# Shaping a nanobody against a Pseudomonas immunity protein

A histidine sits on a helix of this Pseudomonas immunity protein, offering a binder both a ring to lean on and a partner for hydrogen bonding. Around it lie leucines, charged side chains and a loop containing a pair of glycines.

Target sequence: MSNINDIVNSESPRDVVLFIVRNKSISYPMLDRLYNRNGWVNIGNNLELLKLVHNMRLEGLIDNSDGGIKKGPNWKEPAFMAENKYTLE

Starting nanobody: DVQLVESGGGLVQAGGSLRLSCAASGFTSRDYIDYWGRQAPGKGREWVSGIETIAGFKAYASSVKGRFTISRDNAKNTLYLQMNNLKPEDTALYYCARLDFDSGNKEYWGQGTQVTVSS

All structures and binding outcomes here come from computation, not from measurement. Numbering is sequential along each chain and follows no antibody scheme, and the target's histidine is His54. Every mutation is in the binder, and each variant builds on the best design so far, called the template.

1. Isoleucine 33 goes to threonine, glutamate 52 to tyrosine and phenylalanine 57 to isoleucine. On the target, Ile33 touches Leu50 and Lys51, Glu52 hydrogen-bonds to His54, and Phe57 nestles among Tyr28, Val53, Asn64, Gly67 and Ile69. The variant shows a large loss of predicted affinity. No reliable bound structure emerges, and any of the three mutations could be responsible.

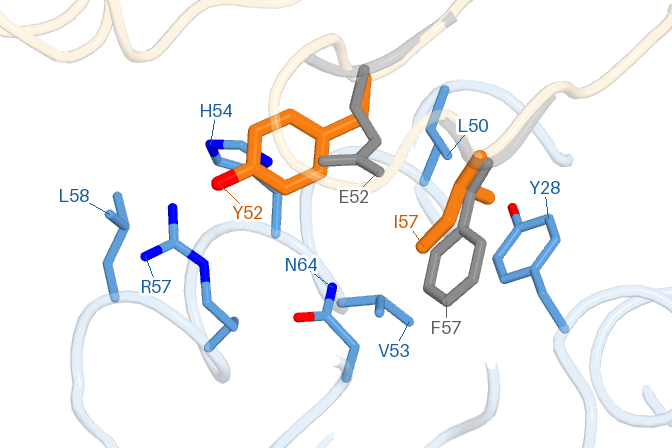
Phenylalanine 57 to isoleucine and glutamate 52 to tyrosine, overlaid on the template's pose, with old side chains gray, new ones orange and target residues, including Tyr28 and His54, blue. Dashes in these pictures mark polar contacts in a single prediction; the discussion ignores those that don't recur across predictions.

2. Tyrosine 35, which grazes target Leu47, goes to threonine, and leucine 99, which rests against target Lys51, to isoleucine. The pair is expected to improve binding and becomes the template. Both contacts persist, and binder Phe101 now reaches target Asn55. A smaller residue at 35 may let its neighbors settle, though the two effects cannot be separated.

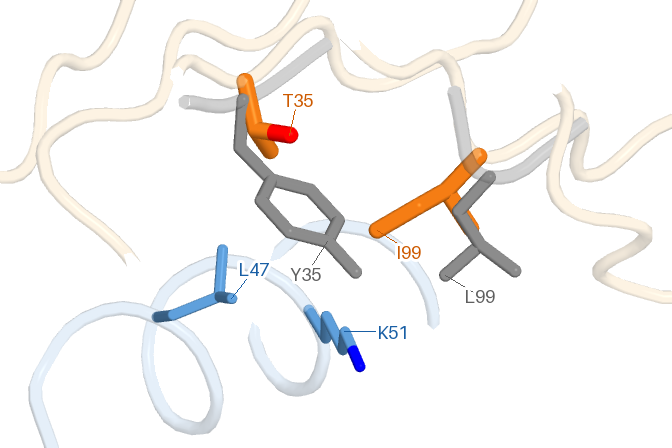
Leucine 99 to isoleucine and tyrosine 35 to threonine, beside target Leu47 and Lys51.

3. Aspartate 31 goes to asparagine, lysine 58 to threonine and isoleucine 99 back to leucine. On the target, Asp31 forms a salt bridge with Arg57 and touches Leu58, Lys58 brushes Tyr28, and Ile99 meets Lys51. Adding these mutations should make binding tighter, and all three carry forward. The salt bridge disappears, but binder Thr35 settles against target Leu47, and binder Glu52 and Ile54 against target His54. Closer packing may outweigh the lost charge pair.

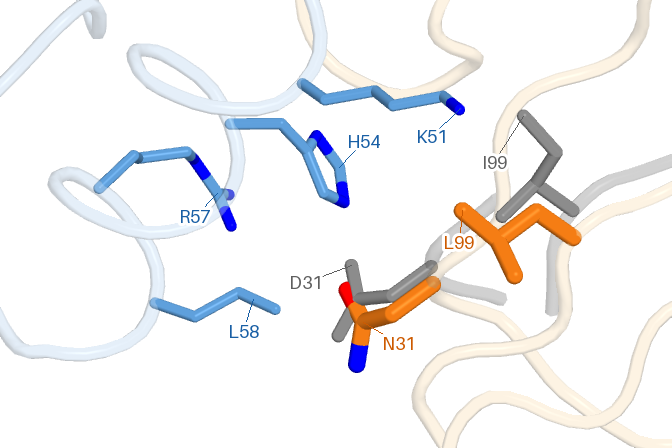
Aspartate 31 to asparagine and isoleucine 99 to leucine, with target Lys51, His54, Arg57 and Leu58.

4. Glutamate 52 goes to aspartate, isoleucine 54 to lysine and alanine 55 to arginine. Together, these CDR2 residues cover target Leu50, His54, Arg57 and Asn64. The mutations sharply weaken modelled affinity, leaving no dependable placement. Aspartate may fall short of the target's His54, and two new positive charges may repel its Arg57.

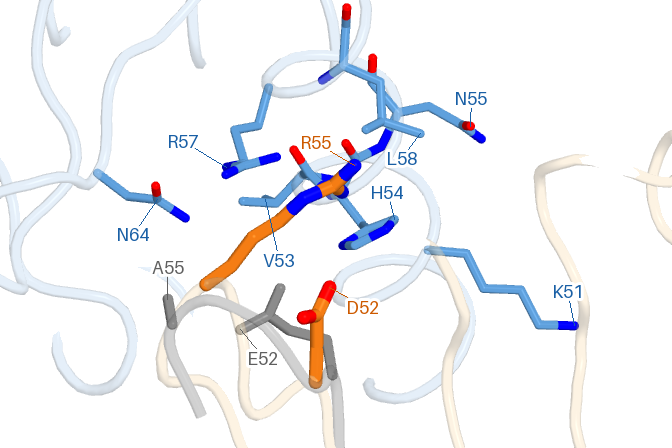
Glutamate 52 to aspartate and alanine 55 to arginine, overlaid on the template's pose near target His54, Arg57 and Asn64.

5. Glutamate 52, which lies against target Leu50 and hydrogen-bonds to target His54, goes to tryptophan. This variant is predicted to perform far worse than the template. Its position on the target is unresolved, but the bulky ring probably crowds the helix while giving up the hydrogen bond.

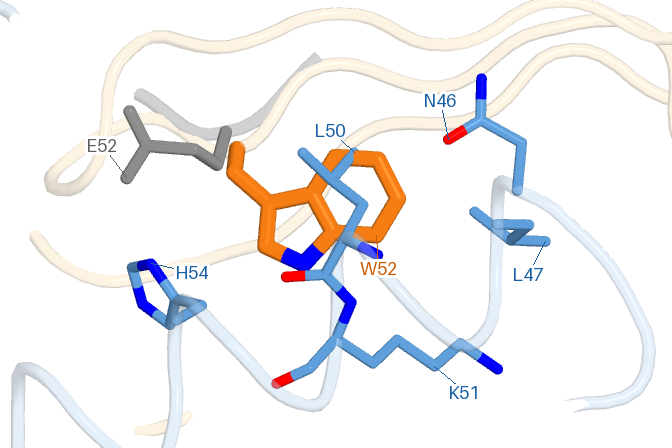
Glutamate 52 to tryptophan, overlaid on the template's pose near target Leu50 and His54.

6. Isoleucine 33 goes to tryptophan and phenylalanine 101 to proline. The first contacts target Leu50, Lys51 and His54, the second target His54, Asn55 and Leu58. The computed outcome is a strongly destabilized complex, with no trustworthy geometry. Tryptophan may overfill its space, while proline removes an aromatic surface and could bend CDR3.

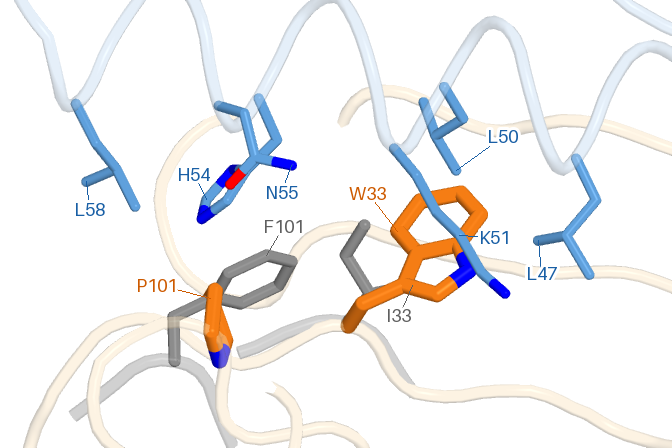
Isoleucine 33 to tryptophan and phenylalanine 101 to proline, overlaid on the template's pose near target Leu50, His54 and Leu58.

7. Isoleucine 54 goes to methionine, threonine 58 to serine and alanine 59 to proline. On the target, Ile54 meets His54 and Arg57, Ala59 sits against Asn46 and Leu50, and Thr58 only skims the surface. Predicted affinity falls steeply, and the new contacts are uncertain. Proline is a plausible culprit because it can disrupt a strand, but it is not tested alone.

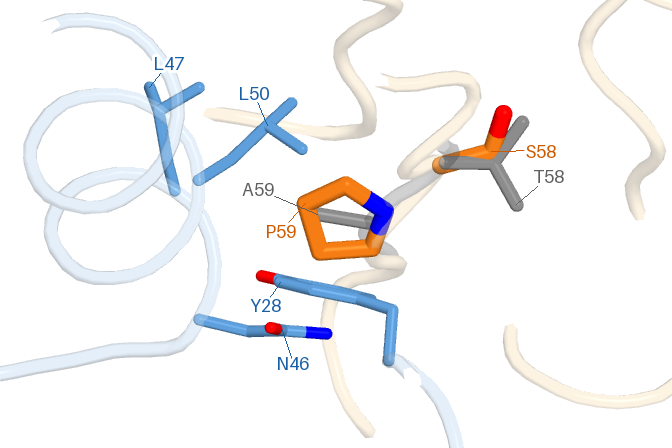
Alanine 59 to proline and threonine 58 to serine, overlaid on the template's pose near target Tyr28, Asn46 and Leu50.

8. Phenylalanine 57 goes to glycine. Its ring lies between the target's Tyr28, Val53 and the loop bearing Asn64, Gly67 and Ile69. The mutation is expected to weaken binding greatly, and the nanobody finds no convincing fit. Glycine presumably leaves this pocket empty and may also loosen CDR2.

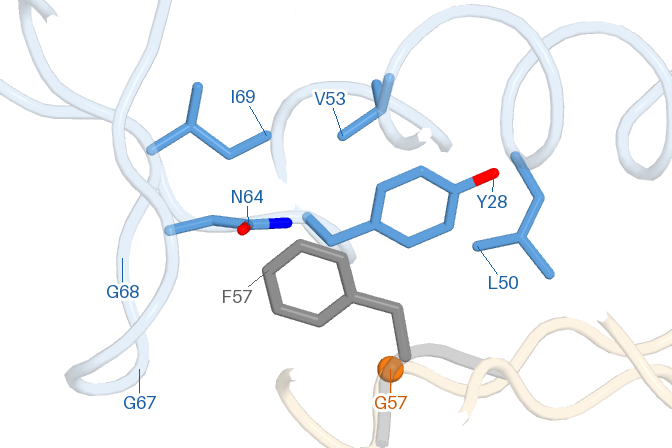
Phenylalanine 57 to glycine, among target Tyr28, Val53, Asn64 and Ile69.

9. Asparagine 31, which touches target Leu58, goes to glutamine, and glycine 50, just within reach of target Leu47 and Leu50, to threonine. Adding both should make binding much weaker. There is no clear bound structure to explain why, though position 50 may lack room for a side chain.

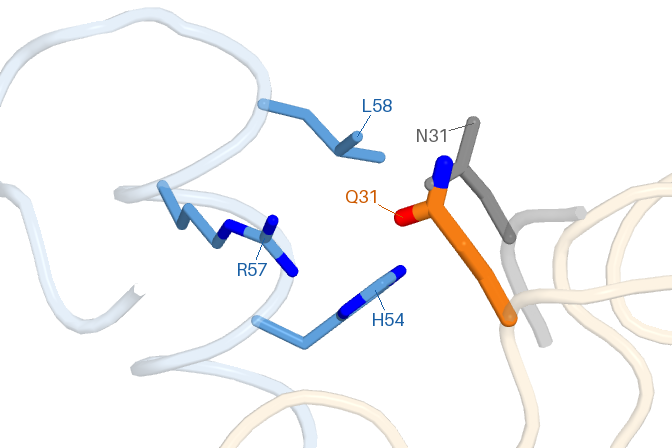
Asparagine 31 to glutamine, beside target His54, Arg57 and Leu58.

10. Tyrosine 32 goes to asparagine, glycine 50 to phenylalanine and phenylalanine 57 to tyrosine. On the target, Tyr32 grazes His54, Gly50 skims Leu47 and Leu50, and Phe57 fills the pocket beside Tyr28. The combination severely weakens computed affinity, and its placement is unreliable. Crowding at 50 is again plausible, as is a cost for burying the new tyrosine's hydroxyl.

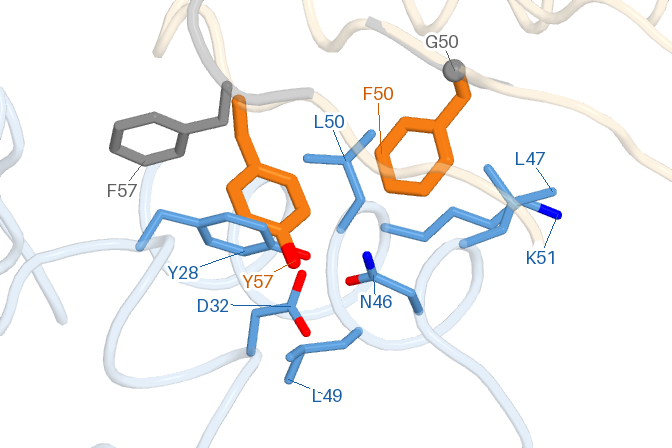
Phenylalanine 57 to tyrosine and glycine 50 to phenylalanine, overlaid on the template's pose near target Tyr28, Leu47 and Leu50.

11. Isoleucine 51, which brushes target Leu50, goes to serine, isoleucine 54 to glutamate and phenylalanine 101 to asparagine. The latter two both lean on target His54. This variant is modelled to perform far below the template. Glu54 keeps only target Arg57, Asn101 keeps only target Leu58, and binder Thr35 loses its hold on target Leu47. A new salt bridge from binder Glu52 to target Arg57 apparently cannot repay the lost packing.

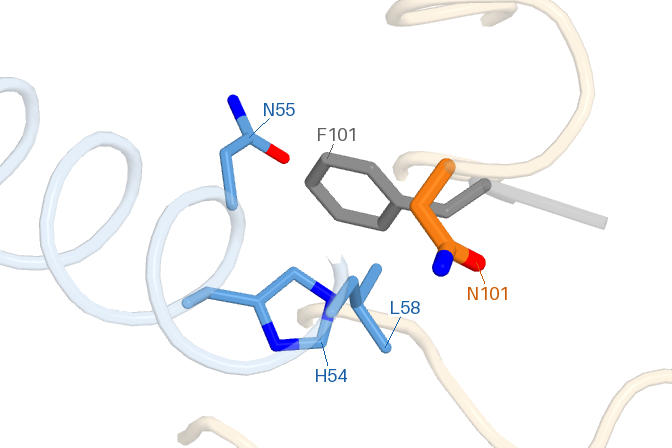
Phenylalanine 101 to asparagine, beside target His54, Asn55 and Leu58.

12. Tyrosine 32, lightly touching target His54, goes to phenylalanine, and isoleucine 33, against target Leu50, Lys51 and His54, to methionine. The predicted outcome is a much less stable complex. Met33 trades the target's His54 for its Leu47, and binder Asn31 slips off target Leu58. CDR1 may fit the helix less well, although these modest shifts hardly explain so large a drop.

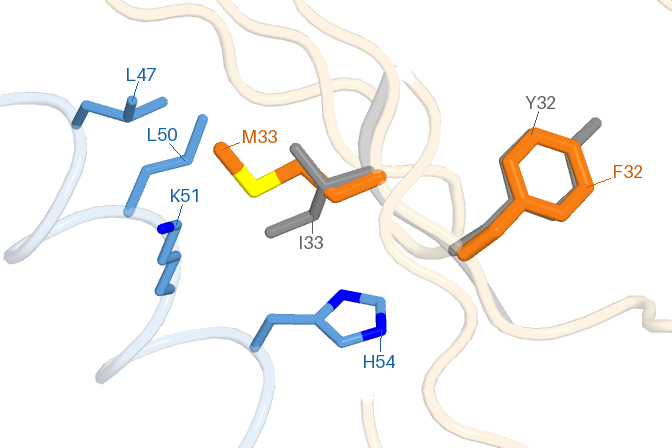
Isoleucine 33 to methionine and tyrosine 32 to phenylalanine, with target Leu47, Leu50, Lys51 and His54.

13. Threonine 53, which has no lasting contact with the target, goes to serine. The variant gains predicted affinity and becomes the template. Ser53 only brushes target His54, too little to explain the gain. Removing a methyl group may help CDR2 relax between binder Glu52 and Ile54.

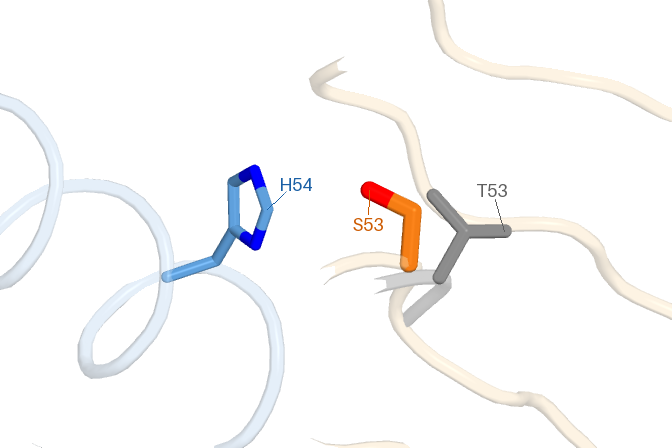
Threonine 53 to serine, beside target His54.

14. Isoleucine 33 goes to phenylalanine and serine 53 to asparagine. Ile33 rests on target Leu50, Lys51 and His54, while Ser53 skims that histidine. The pair is expected to weaken binding drastically, with no well-defined complex. Both replacements are larger, so either could crowd the helix.

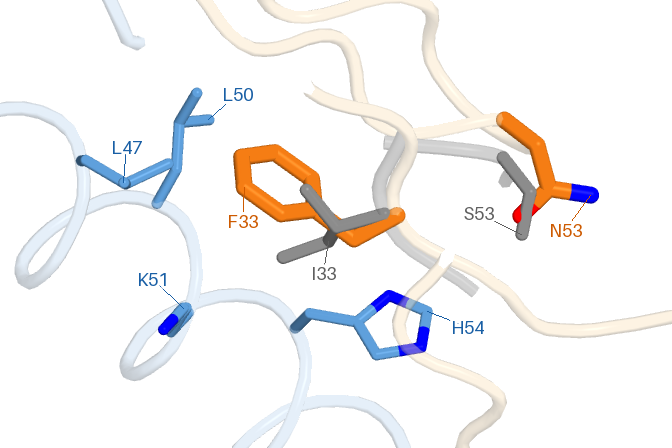
Isoleucine 33 to phenylalanine and serine 53 to asparagine, near target Leu50, Lys51 and His54.

15. Asparagine 31 goes to phenylalanine, isoleucine 51 to valine and alanine 55 to histidine. They touch target Leu58, Leu50 (faintly) and Asn64, respectively. Adding these mutations should make binding far weaker. The bound geometry is uncertain, though the rings at 31 and 55 seem likelier to disturb it than valine.

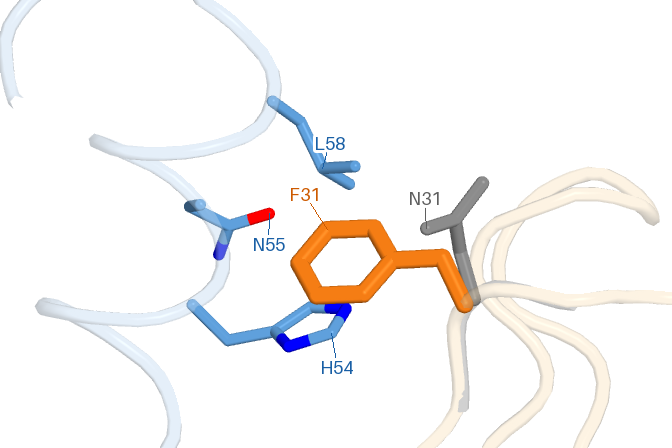
Asparagine 31 to phenylalanine, overlaid on the template's pose near target His54, Asn55 and Leu58.

16. Phenylalanine 57, in the pocket lined by target Tyr28, Val53 and Ile69, goes to tryptophan. This weakens predicted affinity, though less than glycine does. Trp57 reaches target Leu50 and hydrogen-bonds to the backbone of target Gly67, while binder Asn31 gains a hydrogen bond to target Arg57. However, binder Ile33 and Ile54 both lose their packing against target His54, suggesting that the larger ring nudges the nanobody out of position.

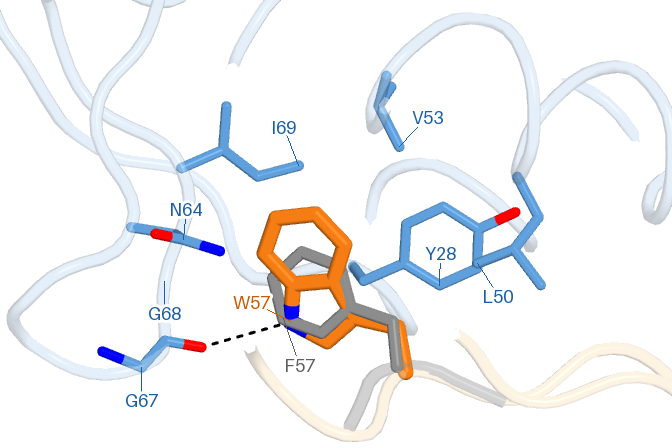
Phenylalanine 57 to tryptophan, among target Tyr28, Leu50, Val53 and Gly67.

17. Phenylalanine 101, which covers target His54, Asn55 and Leu58, goes to tyrosine. This variant is predicted to perform about on par with the template, which keeps Phe101. Tyr101 touches the same residues, so the ring probably does the work and the hydroxyl adds little.

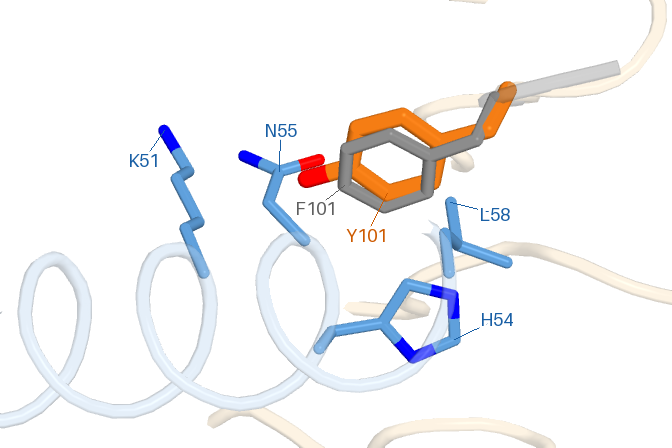
Phenylalanine 101 to tyrosine, beside target His54, Asn55 and Leu58.

The best design is variant 13, which is predicted to bind far better than the start and has a confidently modelled interface. It carries aspartate 31 to asparagine, tyrosine 35 to threonine, threonine 53 to serine and lysine 58 to threonine.

Final sequence: DVQLVESGGGLVQAGGSLRLSCAASGFTSRNYIDTWGRQAPGKGREWVSGIESIAGFTAYASSVKGRFTISRDNAKNTLYLQMNNLKPEDTALYYCARLDFDSGNKEYWGQGTQVTVSS

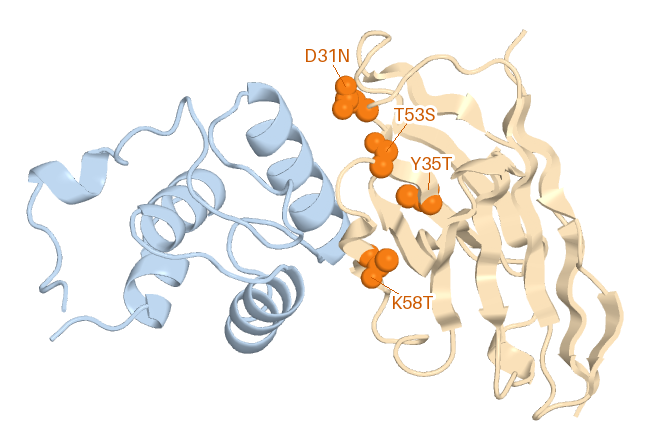
The final complex, with the target pale blue, the binder pale orange and side chains that differ from the start as orange spheres.

The predictions favor a binder that surrounds target His54 and fills the neighboring pocket. Binder Glu52 supplies the hydrogen bond to the histidine, while Ile33, Ile54 and either phenylalanine or tyrosine at 101 enclose it. For the pocket, phenylalanine at 57 is preferred over both glycine and tryptophan. Farther along, binder Trp47 and Ala59 meet target Asn46, Leu99 meets target Lys51, and Lys65 pairs with target Asp32.

Around these anchors, the favored binder residues are small: threonine at 35 and 58, glycine at 50, serine at 53 and alanine at 55, although only the serine's benefit is isolated. The predictions argue against bulk at 52 and, more tentatively because those mutations come in groups, against bulk at 33, 50 and 55 or proline at 59 and 101. They also disfavor gaining a salt bridge or hydrogen bond at the expense of close packing around the target's histidine.